Designing a minibinder against flagellin modification protein FlmC

The target is flagellin modification protein FlmC from Pseudomonadota, possibly a single domain of it.

Target sequence: MSYKVFIQARMSSNRLPGKVLMPFGGKPIIRHVVDAARLDRAVVLTSLEPSDDPLVAYLKAEGITYFRGSLNDVYGRFCDAINHYNLTWVMRICADSPLIPAHLLRAMENIERGDADIITNVHPRSFPKGHSVEIIRAQTMLDVSDDQLTDADREHVTPYFYRNADRFKIISVTQPTDMSDQDMAVDTREDYDRLNSMSGTKILYDPARWEVS

Starting binder sequence: NIPILKRIKALAQLAIRKLQQGRSKDDVRAVLNEIQERAKGQSKGVRAFIAFIVQYHENGDHDQDRQILIGFLRIFIKPVDHDIRLEIAALQ

Here is the predicted structure of the unmutated complex.
Amino acid sequence: MSYKVFIQARMSSNRLPGKVLMPFGGKPIIRHVVDAARLDRAVVLTSLEPSDDPLVAYLKAEGITYFRGSLNDVYGRFCDAINHYNLTWVMRICADSPLIPAHLLRAMENIERGDADIITNVHPRSFPKGHSVEIIRAQTMLDVSDDQLTDADREHVTPYFYRNADRFKIISVTQPTDMSDQDMAVDTREDYDRLNSMSGTKILYDPARWEVS
Amino acid sequence: NIPILKRIKALAQLAIRKLQQGRSKDDVRAVLNEIQERAKGQSKGVRAFIAFIVQYHENGDHDQDRQILIGFLRIFIKPVDHDIRLEIAALQ
């Protein structure tokens, strides 16, 4: 059973250029996410654009596995990486969430998948923004034909599945404490300054209390 | 080239010290430009990373971005060793 954690990342951000390499508690933001995902499971998915060459230089120097593809067709980049690594499952997480805890990822991985297409904590949301974890059956992604995907679906990957939820087997993970109004993703300089001041903080979830449906 | 790379890393440490000391944007720019000049014989990735740092400094707010720029320079200075990488992975 082949499985990887996909971390989509790019240097091109209108509001915070190069954010994935910005220091967070003394390490680049992307390094915190890779550490949570584990070096032996993580694949950073980035673009072929020259603007991502600095990110690739960093990843190569650190021995972090990466895969390059289209900047805007992120769905296609996922499918190409799935085929390249011959994967049966992928976990998708955000590159801009430096406080994402490893135990969140481990607990999501331990959920019995059965014949599900997706295991997700974002449909509905109860976890902070940026602590999204989506485990996707690789064949489910590969089976969607190009004419079924909008440009927005290609950029954002999973909206297609939630918009068509009646056609897919989706396991939803929620917690009793609703933290969906908390923002743990770095998108603006204000986000960065706020979250970086918390860089020593551990975010703790209690999987024993999760509702899996 | 090892001697050139050591000099580039020494210049990067100098740039960090100037940023920590509150030196002017022009003082820091002069060091960053020297780094970029000496890096012309290095790999595409090294040149791209240095160009990113130079551009970030030029386009940014020198006073507010000091710690961010220090962080980028520290990425560049830190050596990557295959054995050290394996030890870190084993601990995680």

All structures and binding outcomes described here are computed predictions, and none has been measured.

Candidate 1. The change Y56D, in helix 3 of the binder, sends computed binding sharply down. Tyrosine only grazes the target's P17 and M22, while aspartate holds no steady contact and the binder shifts its pose. Such light contacts hardly explain so large a loss, though a charge may be unwelcome beside these nonpolar residues. The starting design remains the parent, the best so far and the base for the next change.

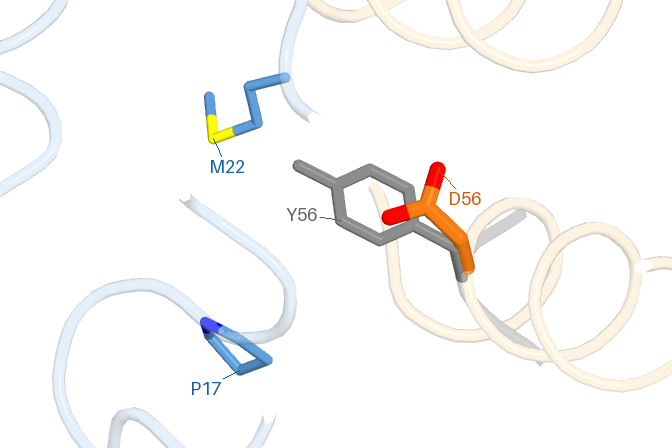
Y56D near the target's P17 and M22, with the old side chain in gray, the new one in orange and target residues in blue. Dashes in these pictures mark polar contacts in a single prediction; the text goes by what most predictions agree on, which may be fewer bonds.

Candidate 2. Combining Y56I in helix 3 with I68W and V80H in helix 4 is predicted to impair binding. I56 brushes the target's P17. Where I68 rests against the target's M22 and Y192, tryptophan also reaches L16, P23 and R189. H80 hydrogen-bonds to the target's E62, where valine had no lasting partner, and the binder's Q64 adds a hydrogen bond to R189. More contact evidently need not mean a better fit, but no single change can be blamed. The parent is kept.

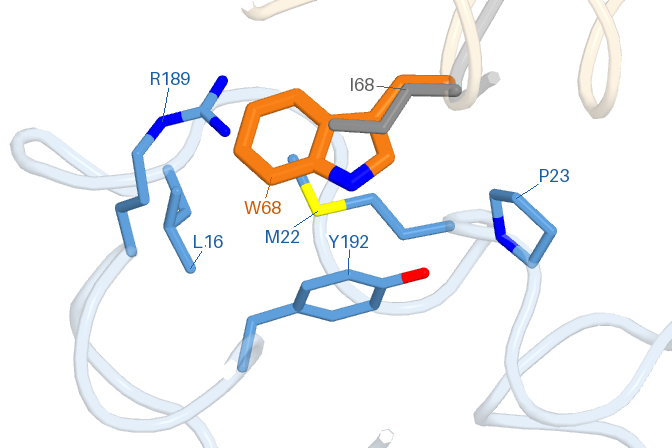
I68W with the target's L16, M22, P23, R189 and Y192.

Candidate 3. With I68F alone, the design comes out behind in the prediction. Phenylalanine keeps isoleucine's contacts with the target's M22 and Y192 and extends to R189. As with tryptophan, the wider reach brings no benefit, which suggests that a bulky ring keeps helix 4 from seating well. The change is dropped.

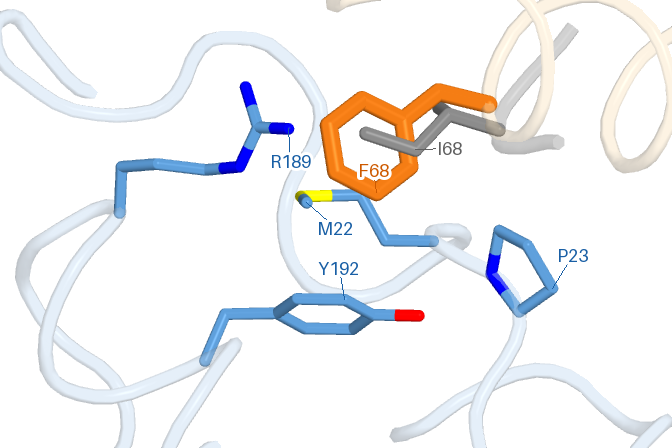
I68F with the target's M22, P23, R189 and Y192.

Candidate 4. Q67S, in helix 4, leaves computed binding about the same. Glutamine and serine both just skim the target's P23, so this position appears to lie at the margin of the interface, where either polar side chain will do. The parent keeps Q67.

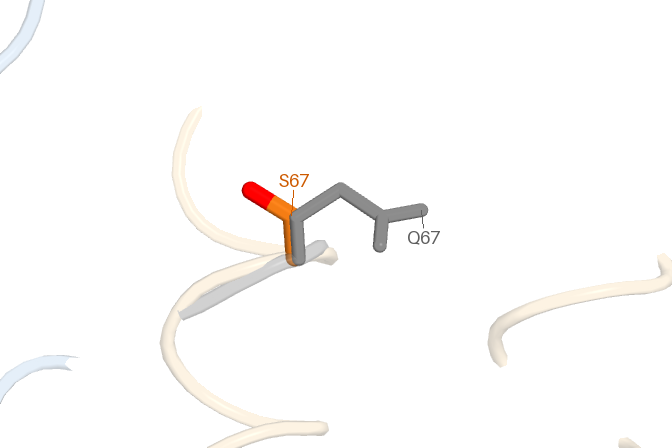
Close-up of Q67S, with no target residue near enough to be drawn.

Candidate 5. D65I, also in helix 4, is predicted to diminish binding greatly. The parent's aspartate forms a salt bridge with the target's R189, and with isoleucine the binder can no longer be placed reliably on the target. A hydrocarbon side chain offers arginine neither an opposite charge nor a hydrogen-bond acceptor, so the likely cause is the loss of an anchoring ion pair. D65 stays.

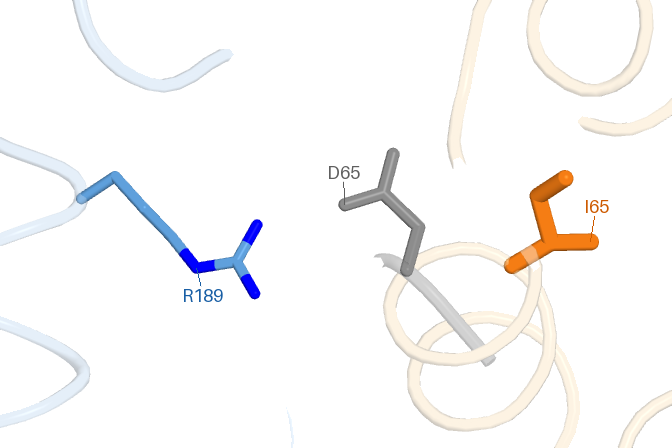
D65I laid onto the parent's pose, beside the target's R189.

Candidate 6. Computed binding goes down steeply with F52Y in helix 3. Phenylalanine lies against the target's M11, G18 and P54, and tyrosine keeps M11 and G18 but loses P54. Elsewhere, the binder's K78 gains a salt bridge with the target's E62 while nearing the like-charged R31. The added hydroxyl may be hard to accommodate on this largely nonpolar patch, where it could give up water without finding a partner. The parent is unchanged.

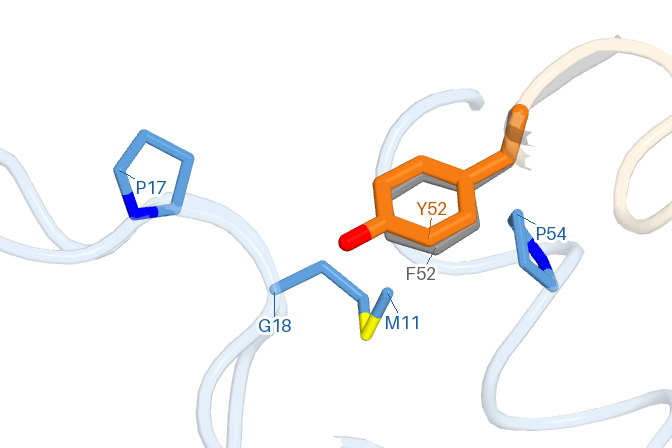
F52Y with the target's M11, P17, G18 and P54.

Candidate 7. A48E in helix 3, together with I68A and F72I in helix 4, is predicted to improve binding. E48 retains alanine's contacts with the target's D53 and P54 but puts a negative charge beside D53. A68 only lightly meets the target's M22, P23 and Y192, and I72 grazes L21 and P23, whereas the old ring sat against L21 and M22.

The pose shifts: the binder's K44 settles against the target's D53, K78 meets Y58, and F52 trades P54 for P17. Smaller side chains on helix 4 may allow a better overall seating, although this candidate cannot separate the three changes. It becomes the parent.

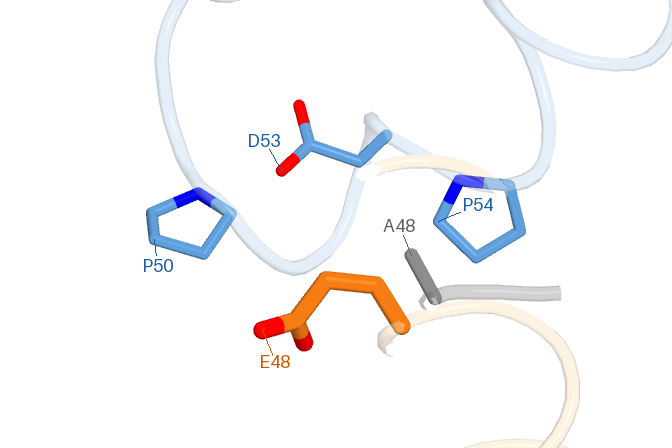
A48E with the target's P50, D53 and P54.

Candidate 8. The design carrying I75D, in helix 4, comes out far behind in the prediction. Isoleucine nestles among the target's L21, P28 and Y58, and the aspartate variant finds no dependable binding position. Burying a carboxylate among these hydrophobic side chains would be costly, which plausibly accounts for the result. I75 is retained.

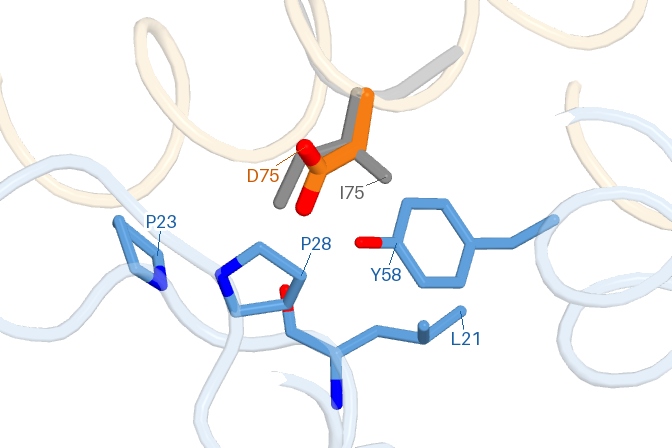
I75D laid onto the parent's pose, with the target's L21, P23, P28 and Y58.

Candidate 9. E48A restores the original helix 3 residue, and computed binding goes up. Alanine still touches the target's D53 and P54, but without setting one negative charge against another. The binder's P79 gains contact with the target's A61, while K44 loses its salt bridge to D53 and F52 leaves P17.

Relief of repulsion is the simplest reading. It also implies that the gain in candidate 7 came from the helix 4 changes, in spite of the glutamate. This design, which keeps I68A and F72I, is the new parent.

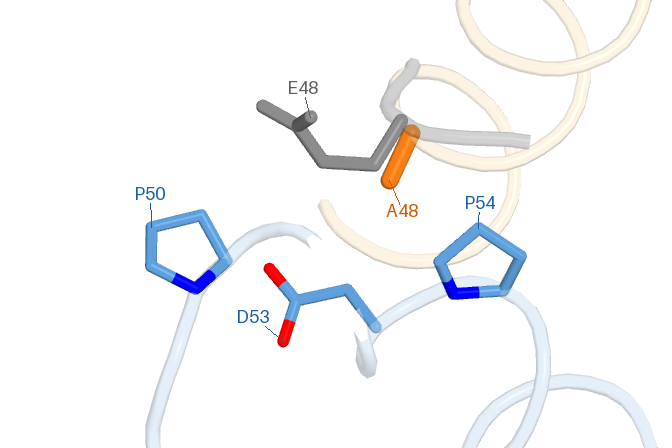
E48A with the target's P50, D53 and P54.

Candidate 10. F52Y in helix 3, with P79A and R85Y in helix 4, is predicted to impair binding severely. Y52 contacts the target's M11 and G18, as phenylalanine does. A79 keeps proline's contact with the target's A57 but loses A61, and Y85 forfeits arginine's faint touch on A61. The binder's K78 also leaves the target's E62. F52Y is a reasonable suspect given candidate 6, though the thinner contact along helix 4 may contribute. None of these changes is carried forward.

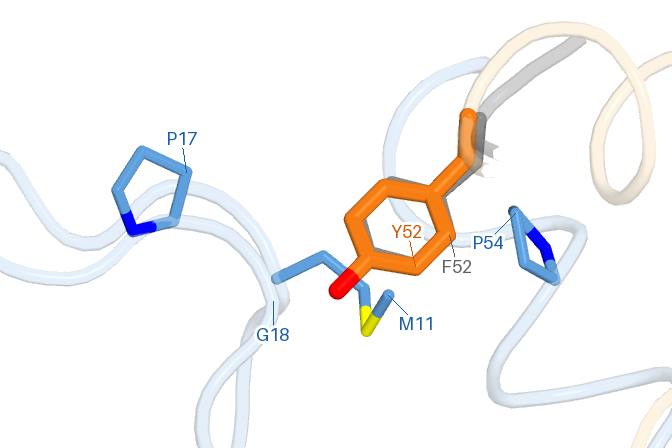
F52Y with the target's M11, P17, G18 and P54.

Candidate 11. F49G, in helix 3, brings a large fall in computed binding. The phenylalanine ring covers the target's L21 and P54, while glycine scarcely reaches P54. Removing the side chain probably leaves a gap in the hydrophobic interface, and glycine's flexibility may also loosen the helix. The parent stands.

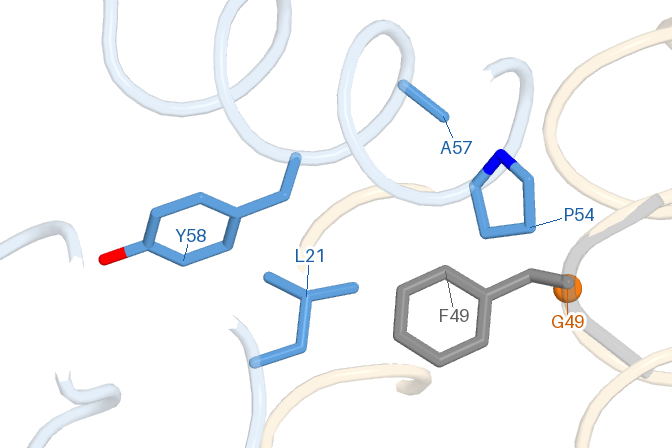
F49G with the target's L21, P54, A57 and Y58.

Candidate 12. I72S, in helix 4, is predicted to diminish binding. In the current parent, isoleucine leans on the target's M22, whereas serine merely brushes P23. The binder's I75 picks up P23, but Q64 loses its backbone hydrogen bond to the target's R189. Although the earlier step from phenylalanine to isoleucine was part of a predicted gain, serine seems too small and polar to cover the methionine. I72 stays.

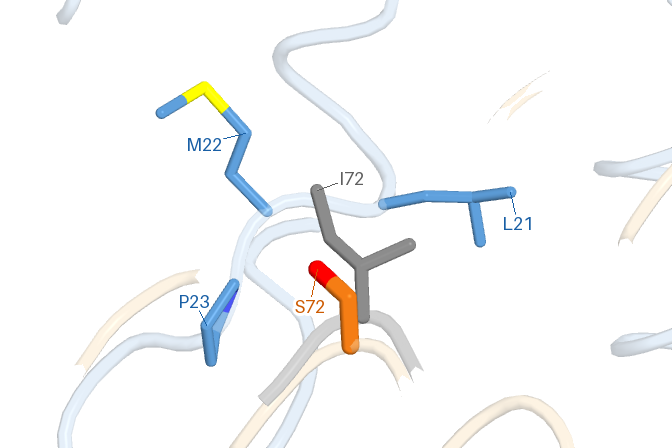
I72S with the target's L21, M22 and P23.

Candidate 13. With F49Y and Y56P in helix 3 and I75L in helix 4, the design comes out well behind in the prediction, by a large margin. No trustworthy pose emerges, so the new contacts are unknown. In the parent, F49 covers the target's L21 and P54, Y56 skims P17, M22 and R189, and I75 fits against L21, P28 and Y58. Proline could disrupt helix 3, and the added hydroxyl or different branching could disturb the packing, but these effects cannot be told apart. The parent is kept.

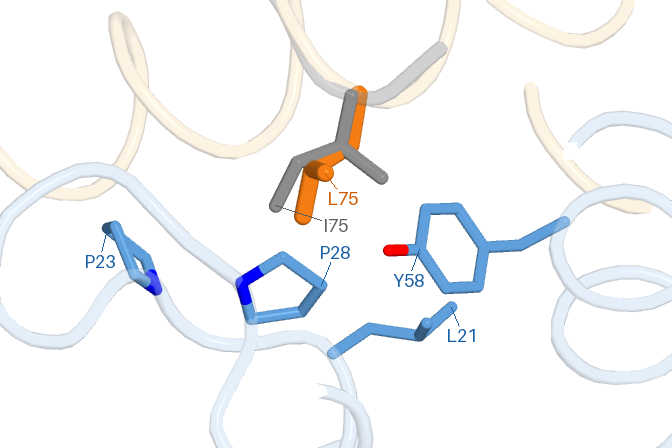
I75L laid onto the parent's pose, with the target's L21, P23, P28 and Y58.

Candidate 14. Computed binding drops heavily when F52Q in helix 3 joins D65E and H82Y in helix 4. Again the binder's placement is uncertain. Glutamine replaces the ring that lies on the target's M11 and G18, glutamate lengthens the side chain paired with R189, and tyrosine enlarges the one resting on A61. Losing the nonpolar ring could suffice, so this does not establish that glutamate is unsuitable at position 65. All three changes are discarded.

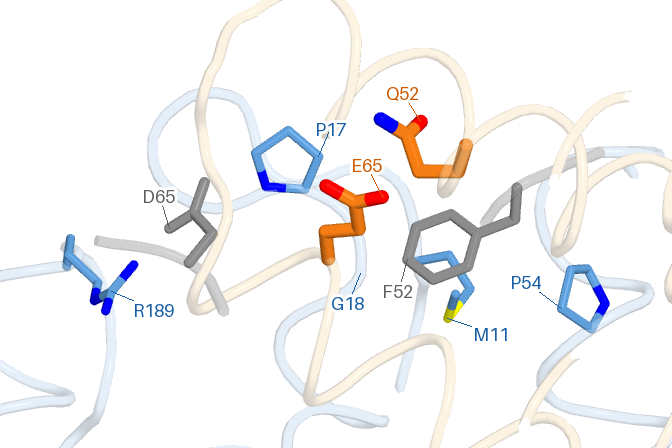
F52Q and D65E laid onto the parent's pose, with the target's M11, P17, G18, P54 and R189.

Candidate 15. K44Q and F49P in helix 3, with D65N in helix 4, are predicted to impair binding greatly. Q44 stays against the target's D53, adds a hydrogen bond to it, and avoids lysine's closeness to the positively charged R68. P49 keeps the target's P54 and reaches A57 but gives up L21, while the binder's F52 regains P54. N65 holds the target's R189 by a hydrogen bond instead of a salt bridge. A helical proline, the uncovered L21 and the lost ion pair may each outweigh any benefit from Q44. The parent remains.

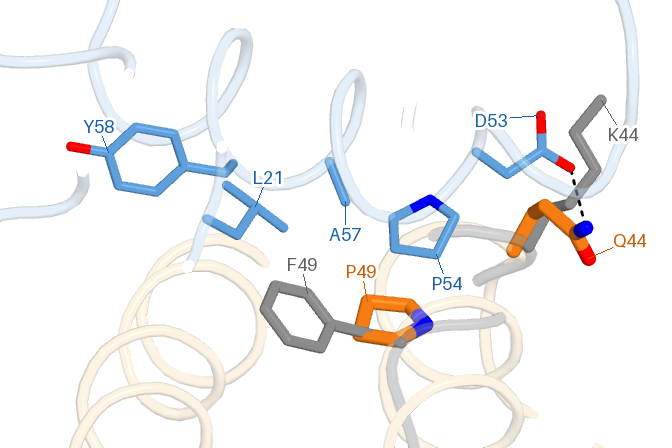
F49P and K44Q with the target's L21, D53, P54, A57 and Y58.

The best design overall is candidate 9. It differs from the start only by I68A and F72I, has a confidently modelled interface, and comes out far ahead of the start in the prediction. Neither change was tried alone, so they share the credit.

Final binder sequence: NIPILKRIKALAQLAIRKLQQGRSKDDVRAVLNEIQERAKGQSKGVRAFIAFIVQYHENGDHDQDRQALIGILRIFIKPVDHDIRLEIAALQ

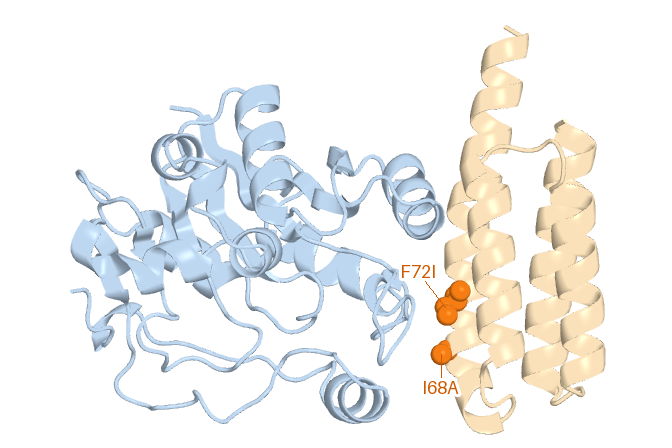
The whole final complex, with the target in pale blue, the binder in pale orange and the side chains that differ from the start as orange spheres.

Against FlmC, the predictions favor a hydrophobic face built from binder helices 3 and 4, with one well-placed negative charge. F49 covers the target's L21 and P54, F52 lies on M11 and G18, and I75 fits among L21, P28 and Y58. Aspartate at binder position 65 pairs with the target's R189, supported by a backbone hydrogen bond from Q64. The binder's K78, P79 and H82 extend the contact along the target helix bearing A57, A61 and E62, although their individual value is untested.

Modest side chains are favored at the other central binder positions: alanine at 48 beside the target's D53, and alanine at 68 combined with isoleucine at 72 over the target's M22. Y56 is worth keeping despite its light contacts, while position 67 accepts glutamine or serine. The predictions argue against acidic residues at binder positions 48, 56 and 75, large rings at 68, tyrosine at 52, glycine at 49, serine at 72 and a hydrophobic replacement for D65.